# Substitutions in a minibinder against a Phycisphaerae PUA domain-containing protein

Target, PUA domain-containing protein from Phycisphaerae: MSEHLTSRKCWIAHTLRSRGKLIIDDGARIALCEHGKSLLPSGITAVDGTFRKGDTVAVLDRQGREIARGMTNYSAAQVLKIKGLKSTQIAKALGESPYDEVIHRNNMTLR

Starting minibinder: GPPPGARMTLADARRLFEETARDLEEQYRRSGRRFDVSEEEALEDLERSFFYRAKSLYGRGMTPEEILELFDRLFEEYVRRLRAQ

Backbone model:
């Protein structure tokens, strides 16, 4: 009980202060902004900063403009391994793959 | 979405909880991990996803504690329903 509350305070504080960034290609930008799609690894071109699963990260276009924010399913280290890959290739790269999406569409806020 | 500063009713929270749980289960199913995810991992995923969505919609009108109090009530109801089956 108190351990759960302490853990909850910890991850809330970390999530609110997270400054991680994902840079995406134009196809992914269109998919997110115009078609309401989730962010897949194949659309990610670069990863900046450090973050853990469950952190809120910024999603930037190639010009560095923040177009969305969202809760990541993967750490920065994991995204570095899977960026550019198809969803079917994630398990080979990480040893397991609980998620196809890096950021689920319903865990994302567009700007 | 709700107007700025709106507070999440229990009915709104229940709808959000159910949507969040459905999305998460679908993600596990598609990845082939439906039976490999521990109960603790599933709870953590659900809690964080619910919190993110609720904060995005109601964060101007509600504190993190208020949001998570509703989550705890709904999760308790959910577990109770499973045990009654």

All structures and binding effects were computed rather than measured, and the predictions may be mistaken.

## 1. L24F/E47L/L68Y

The L24F/E47L/L68Y candidate was set against the parent, here the starting design, and its predicted binding was far inferior. In the parent, L24 (helix 1) grazed target Y99, E47 (helix 2) paired with target R8 and lay against W11, and L68 (helix 3) rested on target R8 and I12. No reliable complex emerged. Lost charge pairing or crowding by the new rings could have been responsible.

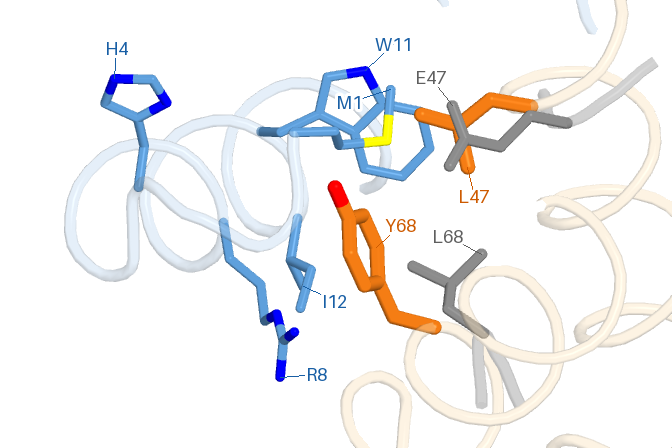
L68Y and E47L near target R8, W11 and I12, with old side chains gray, new ones orange and target residues blue. Throughout, dashed lines are the polar contacts of just the one model drawn; some don't hold up in repeat predictions, and the text doesn't count them.

## 2. A11R/S49N

Relative to the parent, A11R/S49N made the predicted interaction neither stronger nor weaker. Binder position 11 (helix 1) had no lasting target contact either way. In helix 2, N49 kept serine's hydrogen bond to target N107 and reached M71, perhaps offset by binder Y52 and R53 losing contacts with target M108, T109 and N106. The parent stayed.

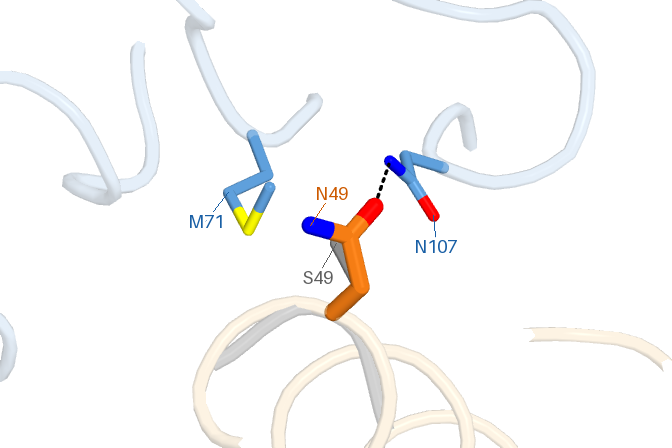
S49N with target M71 and N107.

## 3. Y52F

Y52F was evaluated and was predicted to bind more strongly than the parent. This helix 2 ring still packed against target G70, M71, N107 and M108, but gave up its hydrogen bonds to R69 and T109. Those bonds may not have repaid the cost of stripping water from the hydroxyl, leaving a nonpolar ring better suited to the site. This candidate became the parent.

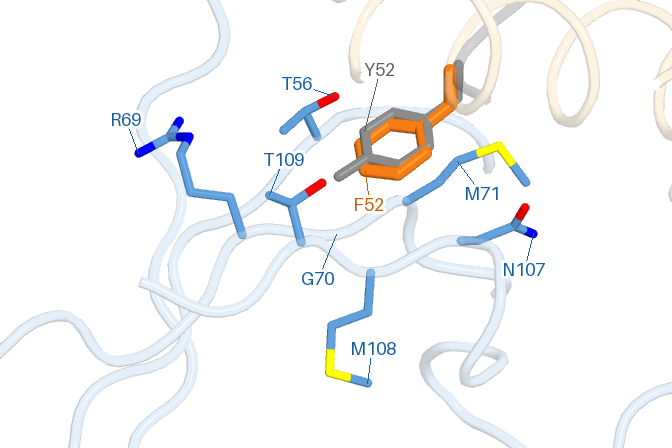
Y52F among target R69, G70, M71, N107, M108 and T109.

## 4. E19A/S49Q/F52M

Carrying E19A/S49Q/F52M, the binder fell far short of the parent in predicted binding. No dependable pose was found. E19 (helix 1) had made no persistent contact, whereas S49 had bonded to target N107 and F52 had covered G70 and M71. A longer glutamine or a flexible methionine might have fitted poorly, but the effects were inseparable.

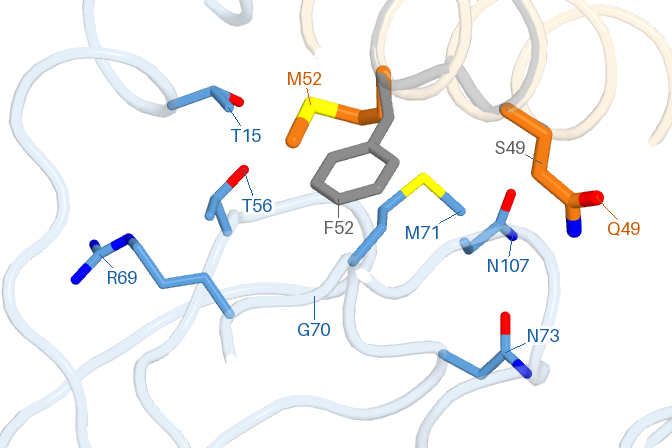
F52M and S49Q overlaid on the parent's pose, near target G70, M71 and N107.

## 5. Y28F/F51N

When Y28F/F51N was compared with the parent, its modelled binding was far inferior. Y28 (helix 1) had leaned on target P98, and F51 (helix 2) on target W11. The candidate had no credible pose. A small polar amide seemed a poor partner for tryptophan, though this pair alone could not assign the loss.

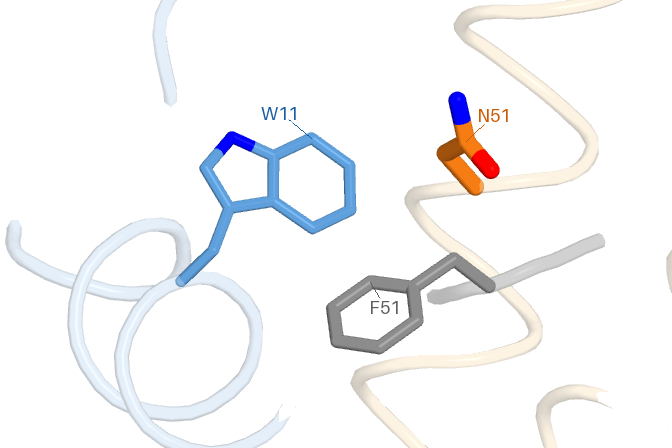
F51N beside target W11.

## 6. A11R

Relative to the parent, A11R made the predicted interaction weaker. Neither alanine nor arginine at this helix 1 position held a contact with the target, so the contacts did not explain the decline.

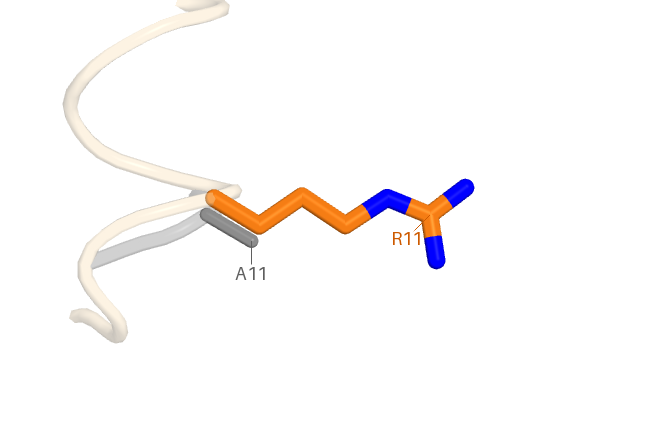
A11R, with no target residue close enough to draw.

## 7. S31R/S49N

S31R/S49N was evaluated and was expected to bind more weakly than the parent. S31 (helix 1) had packed on target P98 and bonded to its backbone. Arginine kept the packing, bonded to the S97 backbone instead and formed a salt bridge with D100. N49 again added target M71, while binder R53 and S56 lost hydrogen bonds to target N106 and T109. Those losses may have outweighed the new charge pair.

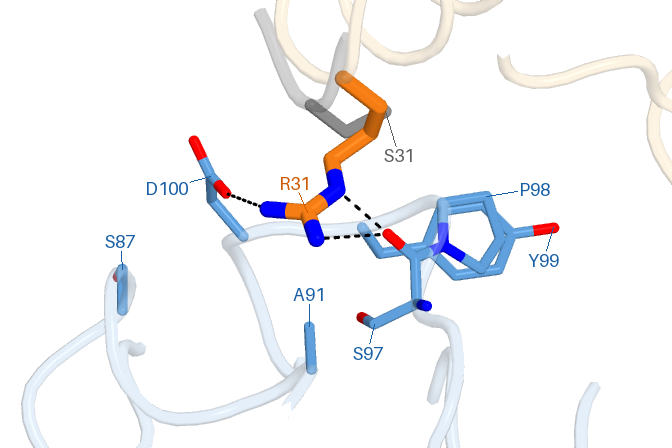
S31R near target S97, P98 and D100.

## 8. D45N/E47A

With D45N/E47A, the binder greatly underperformed the parent in modelled binding. Both substitutions removed helix 2 acids. D45 had formed a salt bridge with target K53 and a hydrogen bond with Y99, and E47 had engaged target R8 and H4. N45 instead lay against target M71, and A47 merely brushed I12. The pose shifted, and binder D23 and Q27 left target H104, suggesting that one or both acids helped set the binder's orientation.

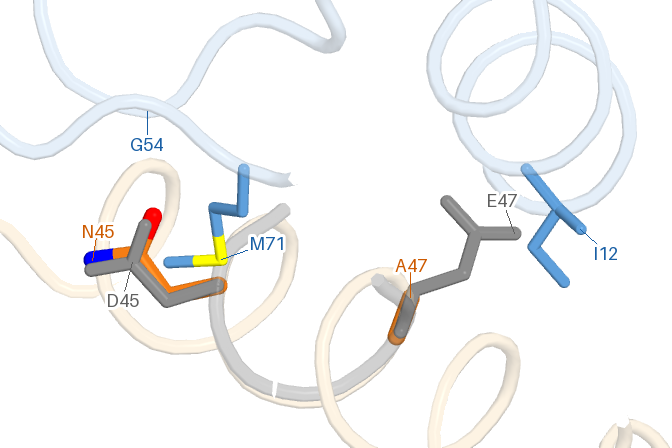
E47A and D45N near target I12, G54 and M71, with the parent overlaid on the new pose.

## 9. S49N

The S49N candidate was set against the parent, and its predicted binding was inferior. Asparagine retained the hydrogen bond to target N107 and added packing on M71. The contacts gave no clear reason for the decline, but showed that an extra contact need not help.

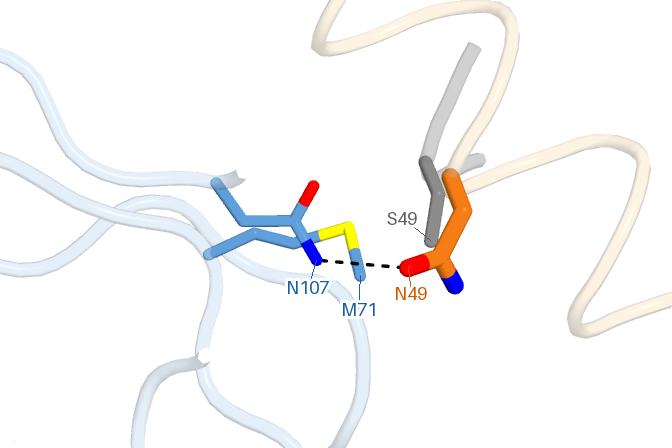
S49N between target M71 and N107.

## 10. F51N

Relative to the parent, F51N made the predicted interaction far weaker. Replacing the ring that rested on target W11 was enough to leave no trustworthy pose, and could by itself account for candidate 5. The broad indole surface of tryptophan probably needed a large nonpolar partner.

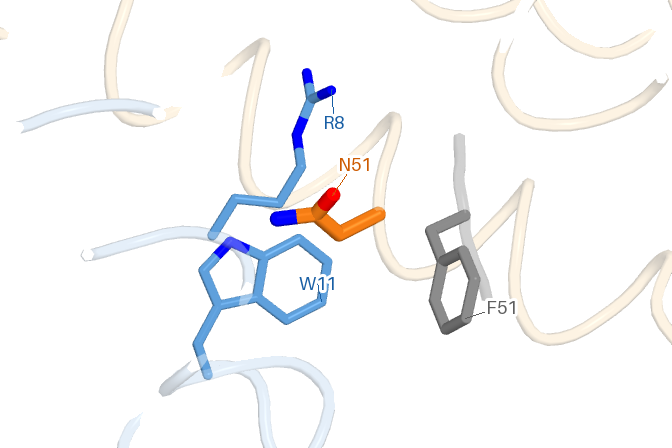
F51N overlaid on the parent's pose, near target R8 and W11.

## 11. E19K

E19K was evaluated and was predicted to bind far more weakly than the parent. Neither residue steadily touched the target. Further along helix 1, however, D23 and S31 lost their packing on target H104 and P98, and R30 lost its salt bridge to target E101, while binder S49 gained M71. The charge reversal may have unsettled this helix indirectly.

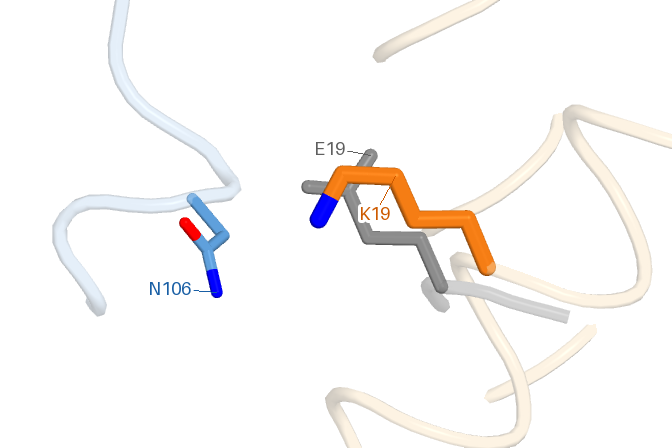
E19K near target N106.

## 12. Y28F/S31R

Carrying Y28F/S31R, the binder far outperformed the parent in predicted binding. F28 packed against target Y99, where tyrosine had met P98, and R31 exchanged serine's P98 contacts for a salt bridge with target D100. Binder L24 and Q27 also settled against Y99, and Q27 bonded to target E101. Helix 1 appeared to suit this aromatic, acidic loop better, although neither substitution was tested alone. Both were carried into the new parent.

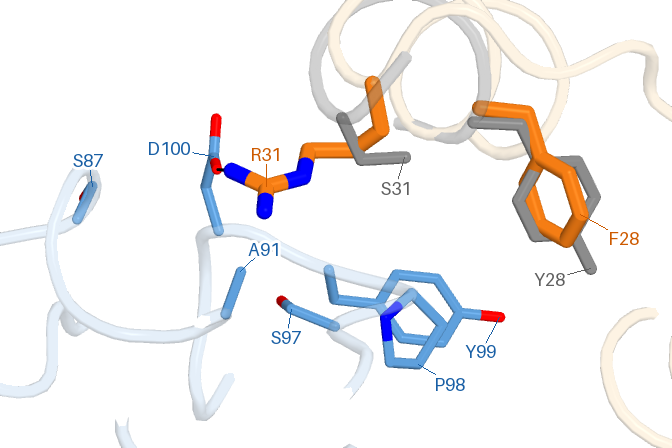
S31R and Y28F beside target S97, P98, Y99 and D100.

## 13. S49N/K55M

When S49N/K55M was compared with the parent, its computed binding was essentially indistinguishable. N49 touched target M71 and N107 as before. M55 (helix 2) packed on target L16 just as lysine had, suggesting that this contact relied on chain length more than charge. Binder R31 and R48 gained contacts while L24 and Q27 lost some, and the parent was retained.

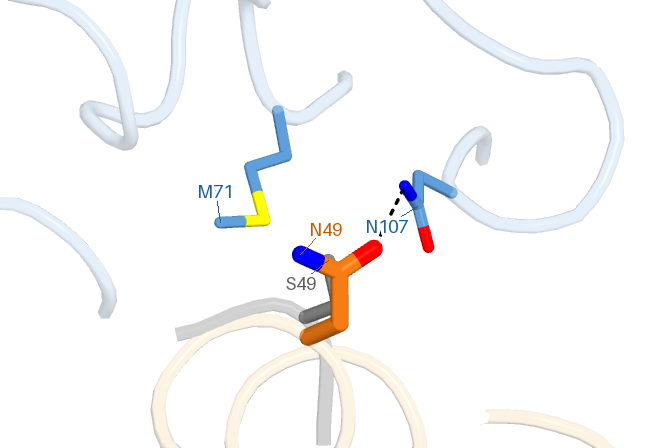
S49N alongside target M71 and N107.

## 14. E47P

Relative to the parent, E47P made the modelled interaction much weaker. The salt bridge to target R8 disappeared and packing on W11 dwindled. New contacts from binder F51 to target T15 and L16, and from binder E65 to target I12, did not compensate. Proline lacks a backbone NH and may also have distorted helix 2, so charge was not necessarily the whole cause.

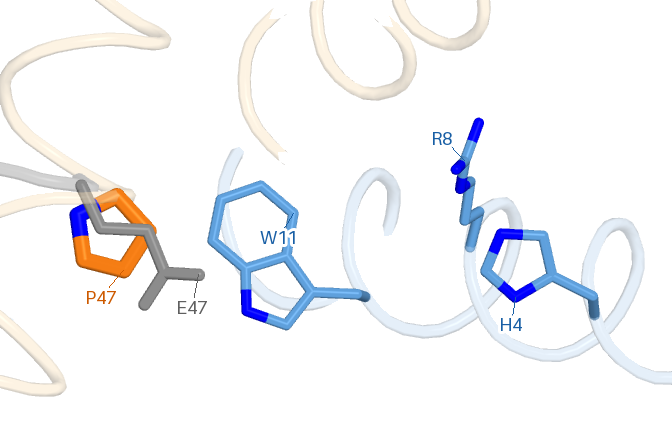
E47P near target H4, R8 and W11.

## 15. F51N/K55M/L74V

F51N/K55M/L74V was evaluated and was expected to bind far more weakly than the parent. No convincing pose remained. F51 and K55 had packed on target W11 and L16, while L74 (helix 3) had no regular target contact. Given candidate 10, losing the F51 ring was the likeliest cause.

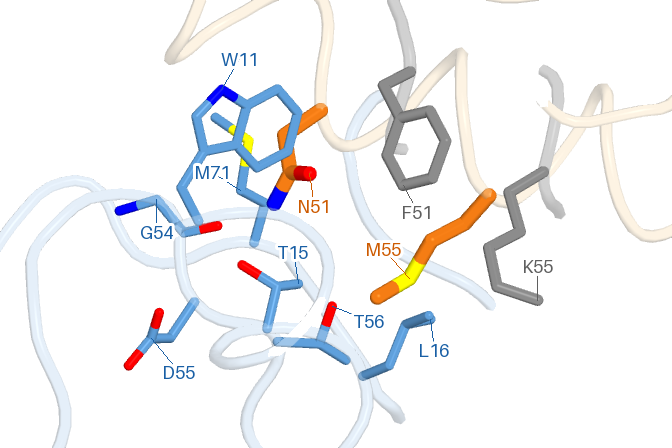
K55M and F51N overlaid on the parent's pose, near target W11, T15 and L16.

## 16. S56V/G61A/L68I

With S56V/G61A/L68I, the binder outperformed the parent in predicted binding. V56 (helix 2) packed on target T109, which serine had only skimmed, while loop position 61 stayed out of steady contact. I68 kept leucine's contacts with target R8 and I12 and extended to L5 and K9. Binder F51, F52 and K55 gained contacts at target I12 or L16, though binder L24 and E47 lost packing. The branched side chains plausibly fitted more snugly, but no single substitution could be credited. All three passed into the new parent.

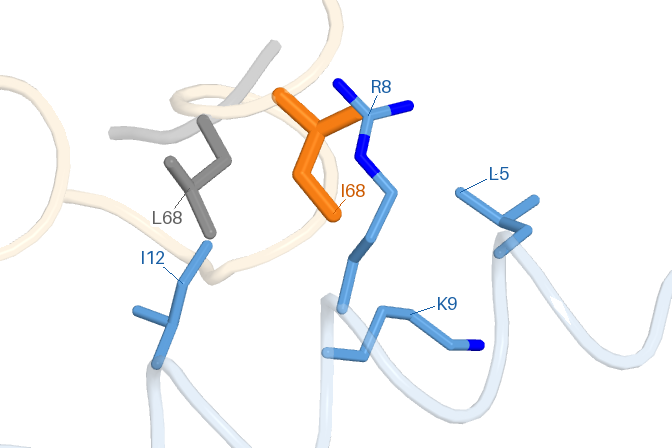
L68I against target L5, R8, K9 and I12.

## 17. S49N

The S49N candidate was set against the updated parent, and its predicted binding was about the same. Asparagine again kept target N107 and added M71, but binder F52, K55 and V56 lost contacts with target M108, A13 and T109, respectively. The larger side chain seemed to gain contact at its neighbors' expense, and serine was kept.

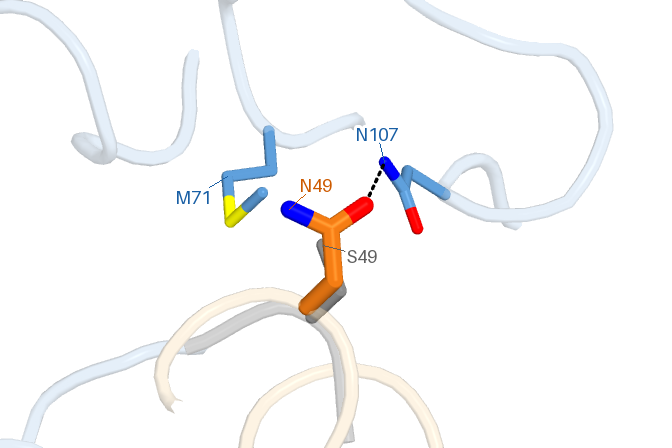
S49N next to target M71 and N107.

## 18. F52S

Relative to the parent, F52S made the predicted interaction far weaker. The ring had spanned target L16, T56, G70, M71, N107 and M108, and with serine no reliable pose was obtained. A small polar side chain presumably left this patch unfilled.

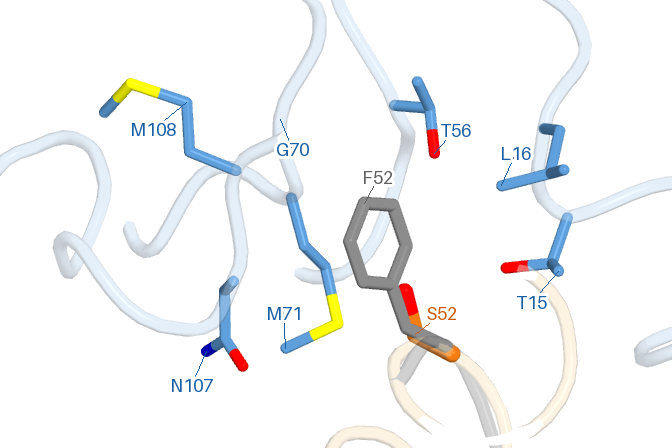
F52S overlaid on the parent's pose, near target L16, T56, G70, M71, N107 and M108.

## Final design and what the predictions favored

Candidate 16 was the best overall, carrying Y28F/S31R/Y52F/S56V/G61A/L68I. Its interface was modelled with confidence, and its predicted binding was far stronger than that of the starting design.

Final sequence: GPPPGARMTLADARRLFEETARDLEEQFRRRGRRFDVSEEEALEDLERSFFFRAKVLYGRAMTPEEIIELFDRLFEEYVRRLRAQ

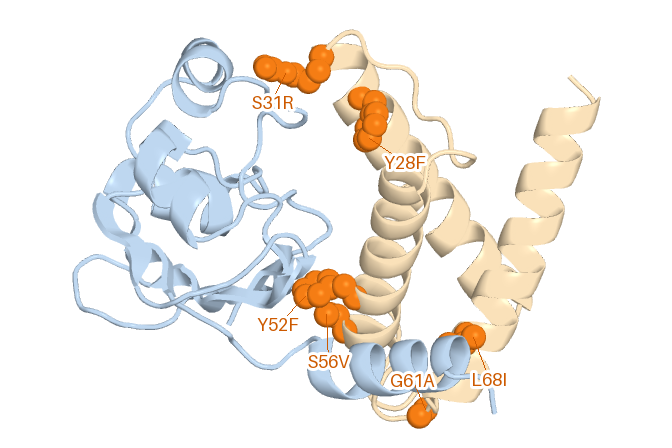
The final complex, with the target pale blue, the binder pale orange and side chains that differ from the start as orange spheres.

The predictions favored an aromatic core on helix 2, with F51 against target W11 and F52 over target G70 and M71. At position 52, phenylalanine was preferred to tyrosine despite the lost hydrogen bonds. Branched nonpolar V56 and I68, facing target T109 and the L5 to I12 helix surface, were favored as part of a joint change.

Around that core, the models favored complementary charges. Binder E41 and D45 faced target K53, binder E47 and D72 faced target R8, and binder R30 and R31 faced target D100 and E101, with binder F28 on neighboring Y99. Of these, E41, D72 and R30 were never varied. Serine sufficed at binder position 49 to bond with target N107, and asparagine offered no advantage.

The predictions argued against small polar residues at binder positions 51 and 52, proline at 47, and neutralizing 45 and 47 together. They also disfavored the lone substitutions A11R and E19K, even though neither position held a steady contact with the target.